The target is a Uma2 family endonuclease from Sphingomonadales.

Target sequence: MATRADPYYRPITVEEFFSLTLSSDRKFELDRGVIVAMAGGTRRHAQVQGNLFVALHSRLRGSPCRPFGSDMAIKTSDSSVRYPDASVVCGVTAADDAETSFDNPMLIAEILSPTTRDNDLGTKLKEYEALASLEMILFIDPADETIRLHQRLGPDSWRIDKRLEGDIPLPSLNITLPRAEIFARD

Starting minibinder: MYKYPPLIRFTLPEDMSEEEKEEQVENVLELLRKIVPSITEEELKEIAEFMRKNVGNQIVIFVFEDGSILIKVYDKNGKLVDELVIERN

All structures and binding effects here are computed rather than measured, so they may be mistaken.

The first mutant is Y4F + M16L, and the modelled interaction gets stronger. In the binder's N-terminal loop, Tyr4 lies against target Arg10, whereas Phe4 meets target Tyr8, a plausible aromatic partner. Leu16, also in a loop, only grazes target Ala39 and Gly40. Neither replacement can be credited alone, and both go into the reference, the best design so far.

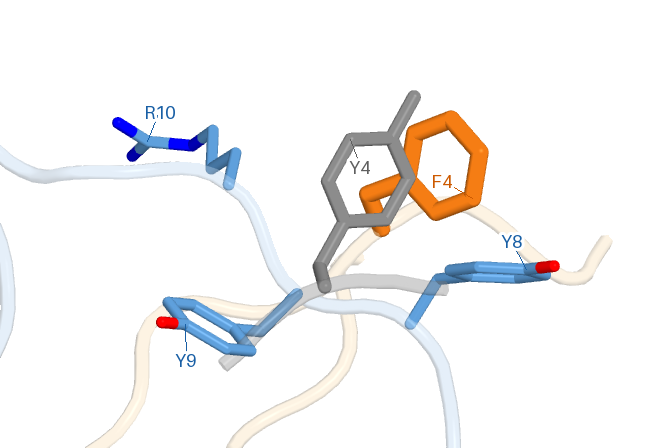
Y4F near target Tyr8, Tyr9 and Arg10, with the old binder laid onto the new pose (old side chain gray, new orange, target blue). Dashes in these pictures mark polar contacts in a single prediction; a bond that most other predictions lack is treated as absent in the text.

P6I + D15E is predicted to be beneficial. On the binder's first strand, Ile6 keeps proline's contact with target Ile12 and adds Arg10, and its beta-branched shape should suit a strand. Loop residue Glu15 rests more fully on target Thr115 than aspartate does. This mutant becomes the reference.

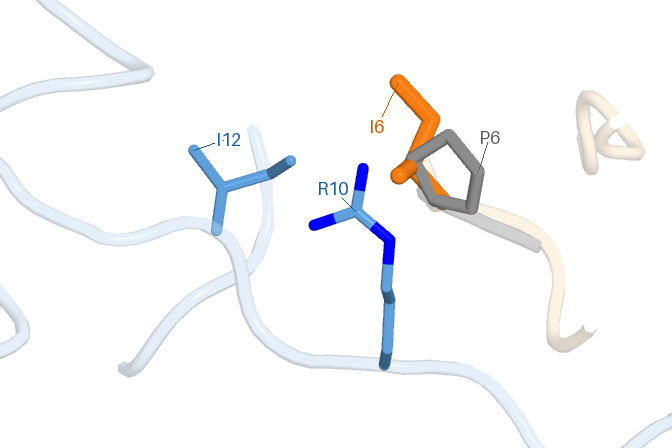
P6I beside target Arg10 and Ile12.

With F4L + I6V, the modelled interaction hardly changes. Leu4 covers target Tyr8, Tyr9 and Arg10, and Val6 still reaches target Arg10 and Ile12. Smaller hydrophobic side chains seem adequate here, but the reference stays.

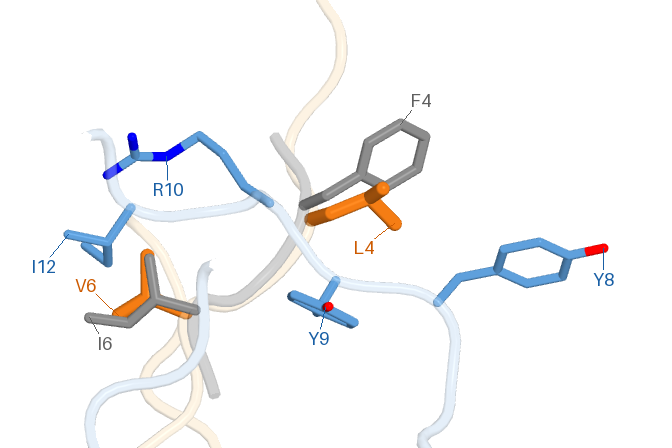
F4L + I6V with target Tyr8, Tyr9, Arg10 and Ile12.

I6L + L7V + N27Y + V28L is predicted to be strongly deleterious. Leu6 loses target Arg10, though its strand neighbor Val7 keeps leucine's contacts. On the binder's first helix, Tyr27 trades target Lys27 for Arg26, Leu28 only brushes target Phe28, and the pose shifts. Larger helix residues may fit poorly, but the cause is not isolated.

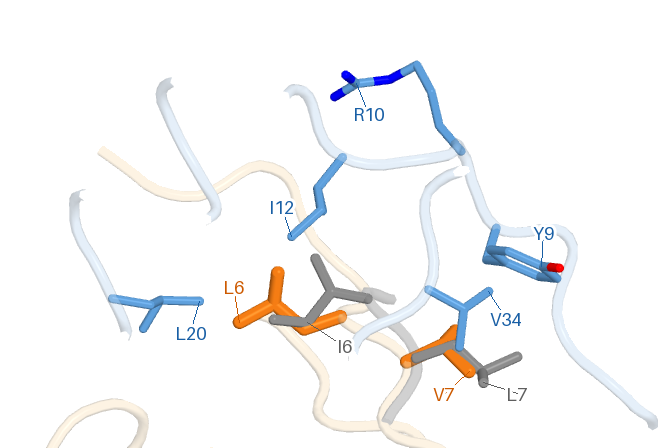
L7V + I6L with target Tyr9, Arg10, Ile12, Leu20 and Val34.

Y2K + K3G + E46R + F62H makes the modelled interaction stronger. On the binder's second strand, Phe62 sits against target Asp6 and Pro7, while His62 forms a hydrogen bond with Asp6. A polar ring is a sensible partner for a carboxylate and may explain the gain, although the other replacements, which have no lasting target contact, could act indirectly. All four enter the reference.

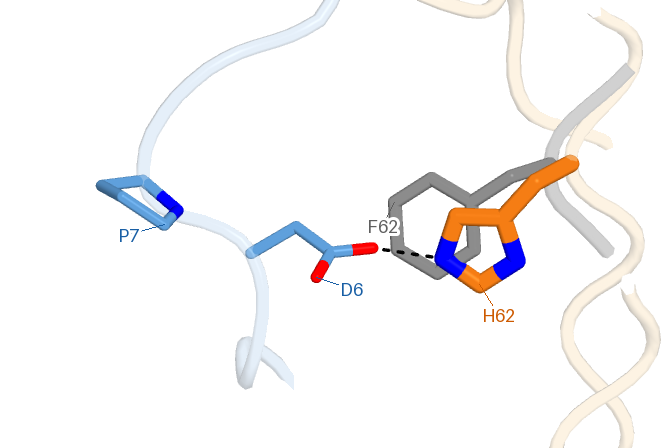
F62H near target Asp6 and Pro7.

The predicted effect of F4P + V60I is neutral. Pro4 touches target Tyr8, Tyr9 and Arg10 just as Phe4 now does, so an aromatic ring appears unnecessary. Position 60, on the binder's second strand, stays clear of the target. Neither replacement is kept.

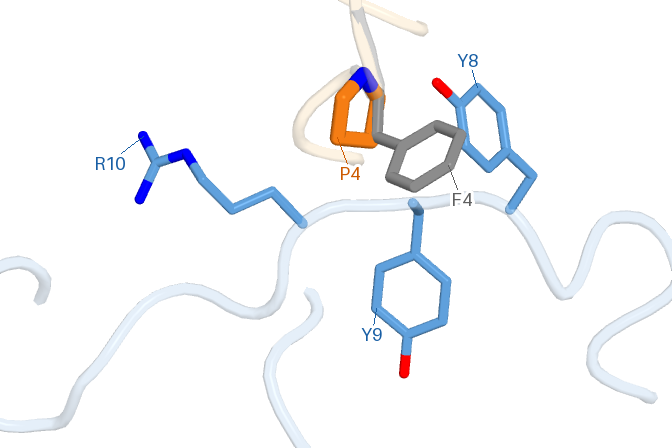
F4P against target Tyr8, Tyr9 and Arg10.

For I6L + E23Q + L31A + N77H, the modelled interaction gets weaker. Leu6 again misses target Arg10. On the first helix, Leu31 spans target Phe28 and Ile35, but the shorter Ala31 reaches only Phe28. Binder Lys34 also loses its hold on target Leu20, while binder positions 23 and 77 make no steady contact either way. Thinner hydrophobic packing is a likely cause, and the reference stands.

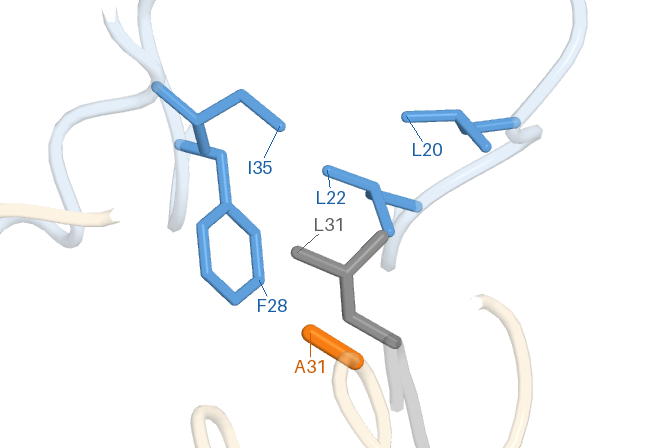
L31A with target Leu20, Leu22, Phe28 and Ile35.

F4P + K53A leaves predicted binding about where it is. Pro4 again preserves phenylalanine's contacts, and position 53, on the binder's second helix, has none to lose. Binder Lys34 gains a hydrogen bond to target Ser23, with no evident benefit.

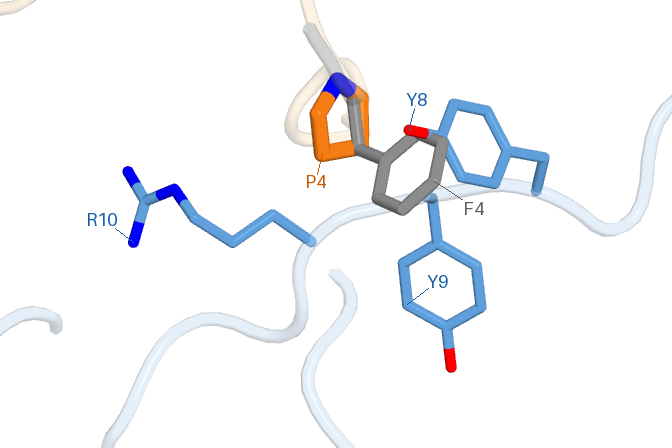
F4P beside target Tyr8, Tyr9 and Arg10.

F4Y + L16Q + E20S + Q58L is predicted to be neutral. Tyr4 has the same partners as Phe4, which casts doubt on hydroxyl removal as the source of the first mutant's gain. Gln16 adds a hydrogen bond to the backbone of target Gly40, while binder positions 20 and 58 make glancing contact at most. Nothing is carried forward.

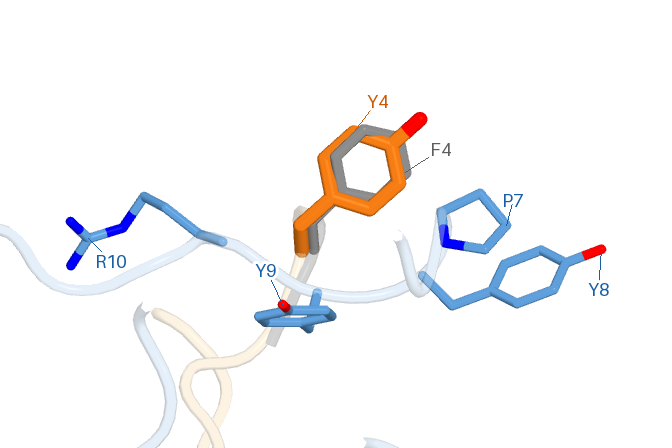
F4Y with target Pro7, Tyr8, Tyr9 and Arg10.

After R9Q + E15M + N27P + K72F, the modelled interaction is about as strong as the reference's. On the first strand, Gln9 gives up arginine's salt bridge to target Asp31 but keeps the backbone hydrogen bonds to target Ile35 and Ala37. Pro27 meets target Arg26 instead of Lys27 and Phe28, while Met15 and Phe72 lose faint contacts. The pose shifts, and binder Gln24 leaves target Ala37 to bond with Arg26. New contacts may offset the losses, but the mutant is not adopted.

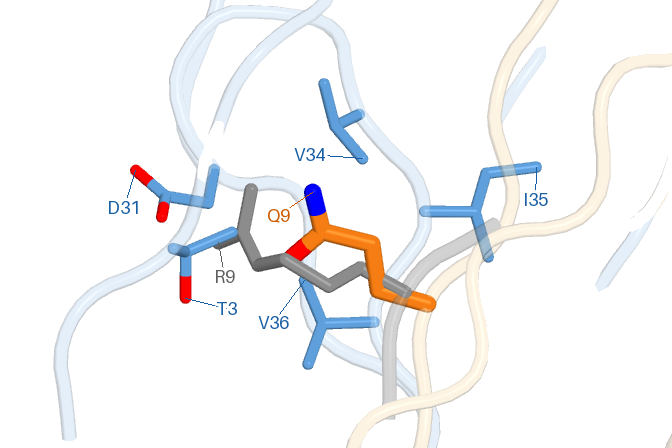
R9Q with target Asp31, Val34, Ile35 and Val36.

P5E + L31P is predicted to be severely deleterious. The complex can no longer be modelled reliably, so the new contacts are unknown. In the reference, Pro5 makes a backbone hydrogen bond with target Arg10, and Leu31 covers target Phe28 and Ile35. Proline at 31 probably disrupts the helix along with that packing, though Glu5 may contribute too.

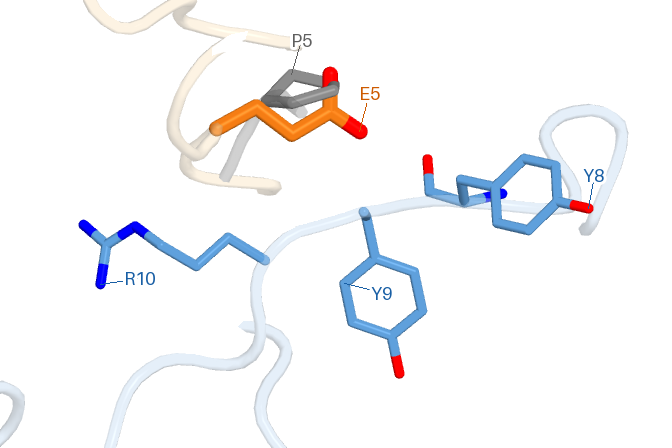
P5E near target Tyr8, Tyr9 and Arg10, with the mutant laid onto the earlier design's pose.

With F4V + I8Y + R9Q + N27H, the modelled interaction gets much weaker. Val4 keeps its partners, but Gln9 lacks the salt bridge and His27 only skims target Asp25 and Arg26. On the first strand, Tyr8 touches target Phe28 as well as Ile8's partner, Ile35. The pose shifts, binder Pro13 leaves target Ala39 and Thr115, and binder Gln24 loses its bond to target Ala37. Since R9Q is tolerated in another combination, crowding by tyrosine is a reasonable but unproven suspect.

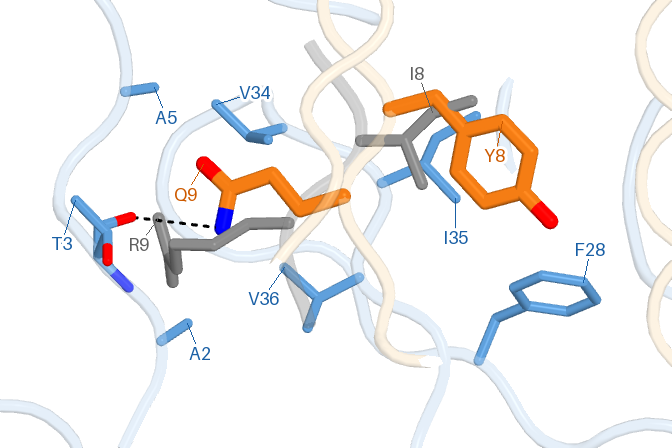
R9Q + I8Y with target Phe28, Val34, Ile35 and Val36.

E14P + I35L has no clear effect on predicted binding. Loop residue Pro14 comes just within reach of target Thr115. On the first helix, Leu35 takes over isoleucine's contact with target Leu20, as suits a similarly sized hydrophobic residue, though binder Lys34 loses its packing there. The reference is unchanged.

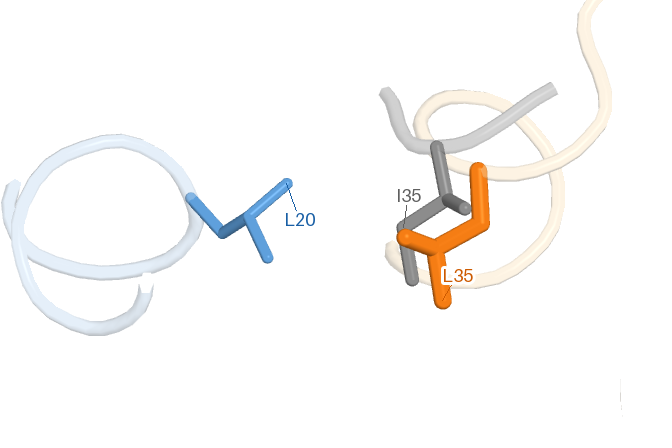
I35L against target Leu20.

The prediction for E15D + Q24L is neutral. Asp15 stays at the fringe, near target Thr115. On the first helix, Leu24 cannot make glutamine's hydrogen bond to the backbone of target Ala37, but it lies against Ala37 and Ala39. Nonpolar contact may compensate for the lost bond, and neither replacement is kept.

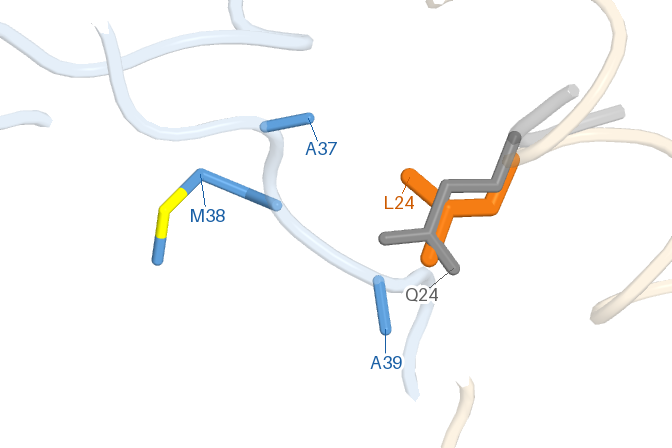
Q24L with target Ala37, Met38 and Ala39.

L7E + I8V + Q58K + K72R weakens the modelled interaction. Glu7 keeps the backbone bond to target Ile35 but puts a charge against target Tyr9 and Val34, where leucine is probably more comfortable. Val8 still touches target Ile35, while Lys58 and Arg72 drop marginal contacts. The salt bridge from binder Arg9 to target Asp31 also disappears, as does the bond from binder Gln24 to target Ala37. The mutant is set aside.

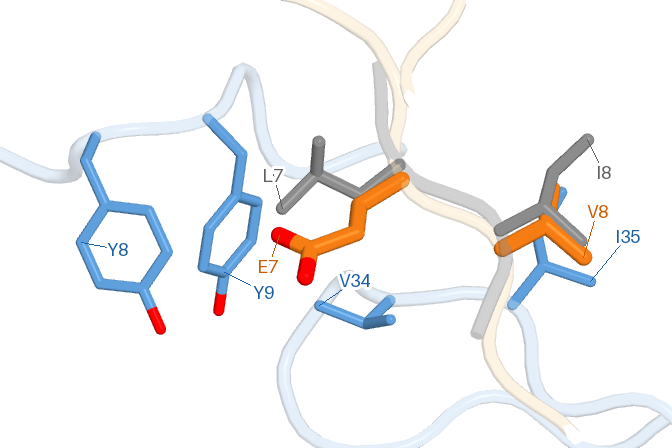
L7E + I8V with target Tyr8, Tyr9, Val34 and Ile35.

E15S + E20D is predicted to be neutral. Ser15 loses glutamate's now slight contact with target Thr115, and Asp20, like Glu20, merely grazes target Gly41. Both binder positions seem too peripheral to matter much.

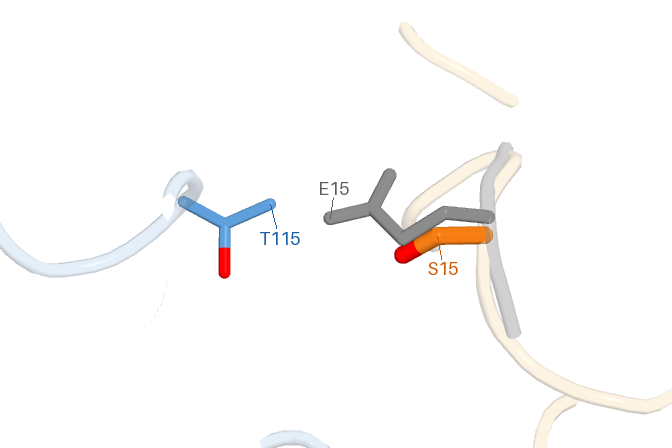
E15S near target Thr115.

The best design overall carries Y2K + K3G + Y4F + P6I + D15E + M16L + E46R + F62H. It is predicted to bind far better than the start, with a confidently modelled interface.

Final minibinder: MKGFPILIRFTLPEELSEEEKEEQVENVLELLRKIVPSITEEELKRIAEFMRKNVGNQIVIHVFEDGSILIKVYDKNGKLVDELVIERN

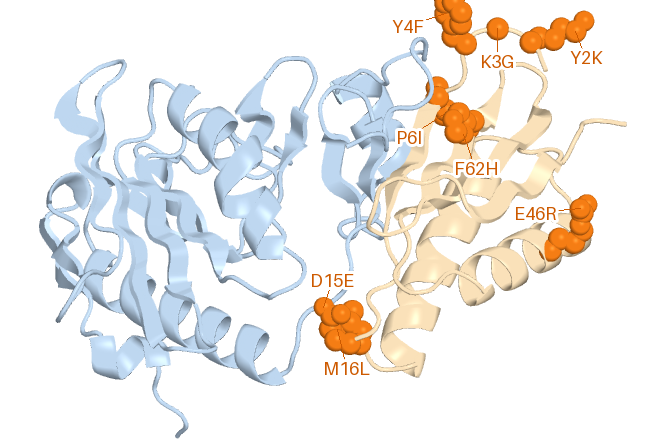
The whole final complex, with the target pale blue, the binder pale orange and side chains that differ from the start as orange spheres.

For this target, the predictions favor a binder strand whose positions 7 and 9 pair through the backbone with target Ile35 and Ala37. Its side chains are best kept hydrophobic at 6 to 8: beta-branched Ile or Val at 6 for target Arg10 and Ile12, Leu at 7 for target Tyr9 and Val34, and Ile at 8 for target Ile35. Binder Arg9 complements target Asp31, although that salt bridge can be spared in at least one setting.

On the binder's first helix, the predictions favor Leu31 over target Phe28 and Ile35, Ile or Leu at 35 against target Leu20, and Gln or Leu at 24 near target Ala37. Binder Asn27 is the cautious choice, since the pose shifts in every mutant that replaces it. Histidine at 62 suits target Asp6, while binder positions 4, 15 and 20 tolerate variety. The replacements to avoid, all seen only in combinations, are Glu at 5 or 7, Leu at 6, Tyr at 8, bulkier residues at 27 and 28, and Ala or Pro at 31.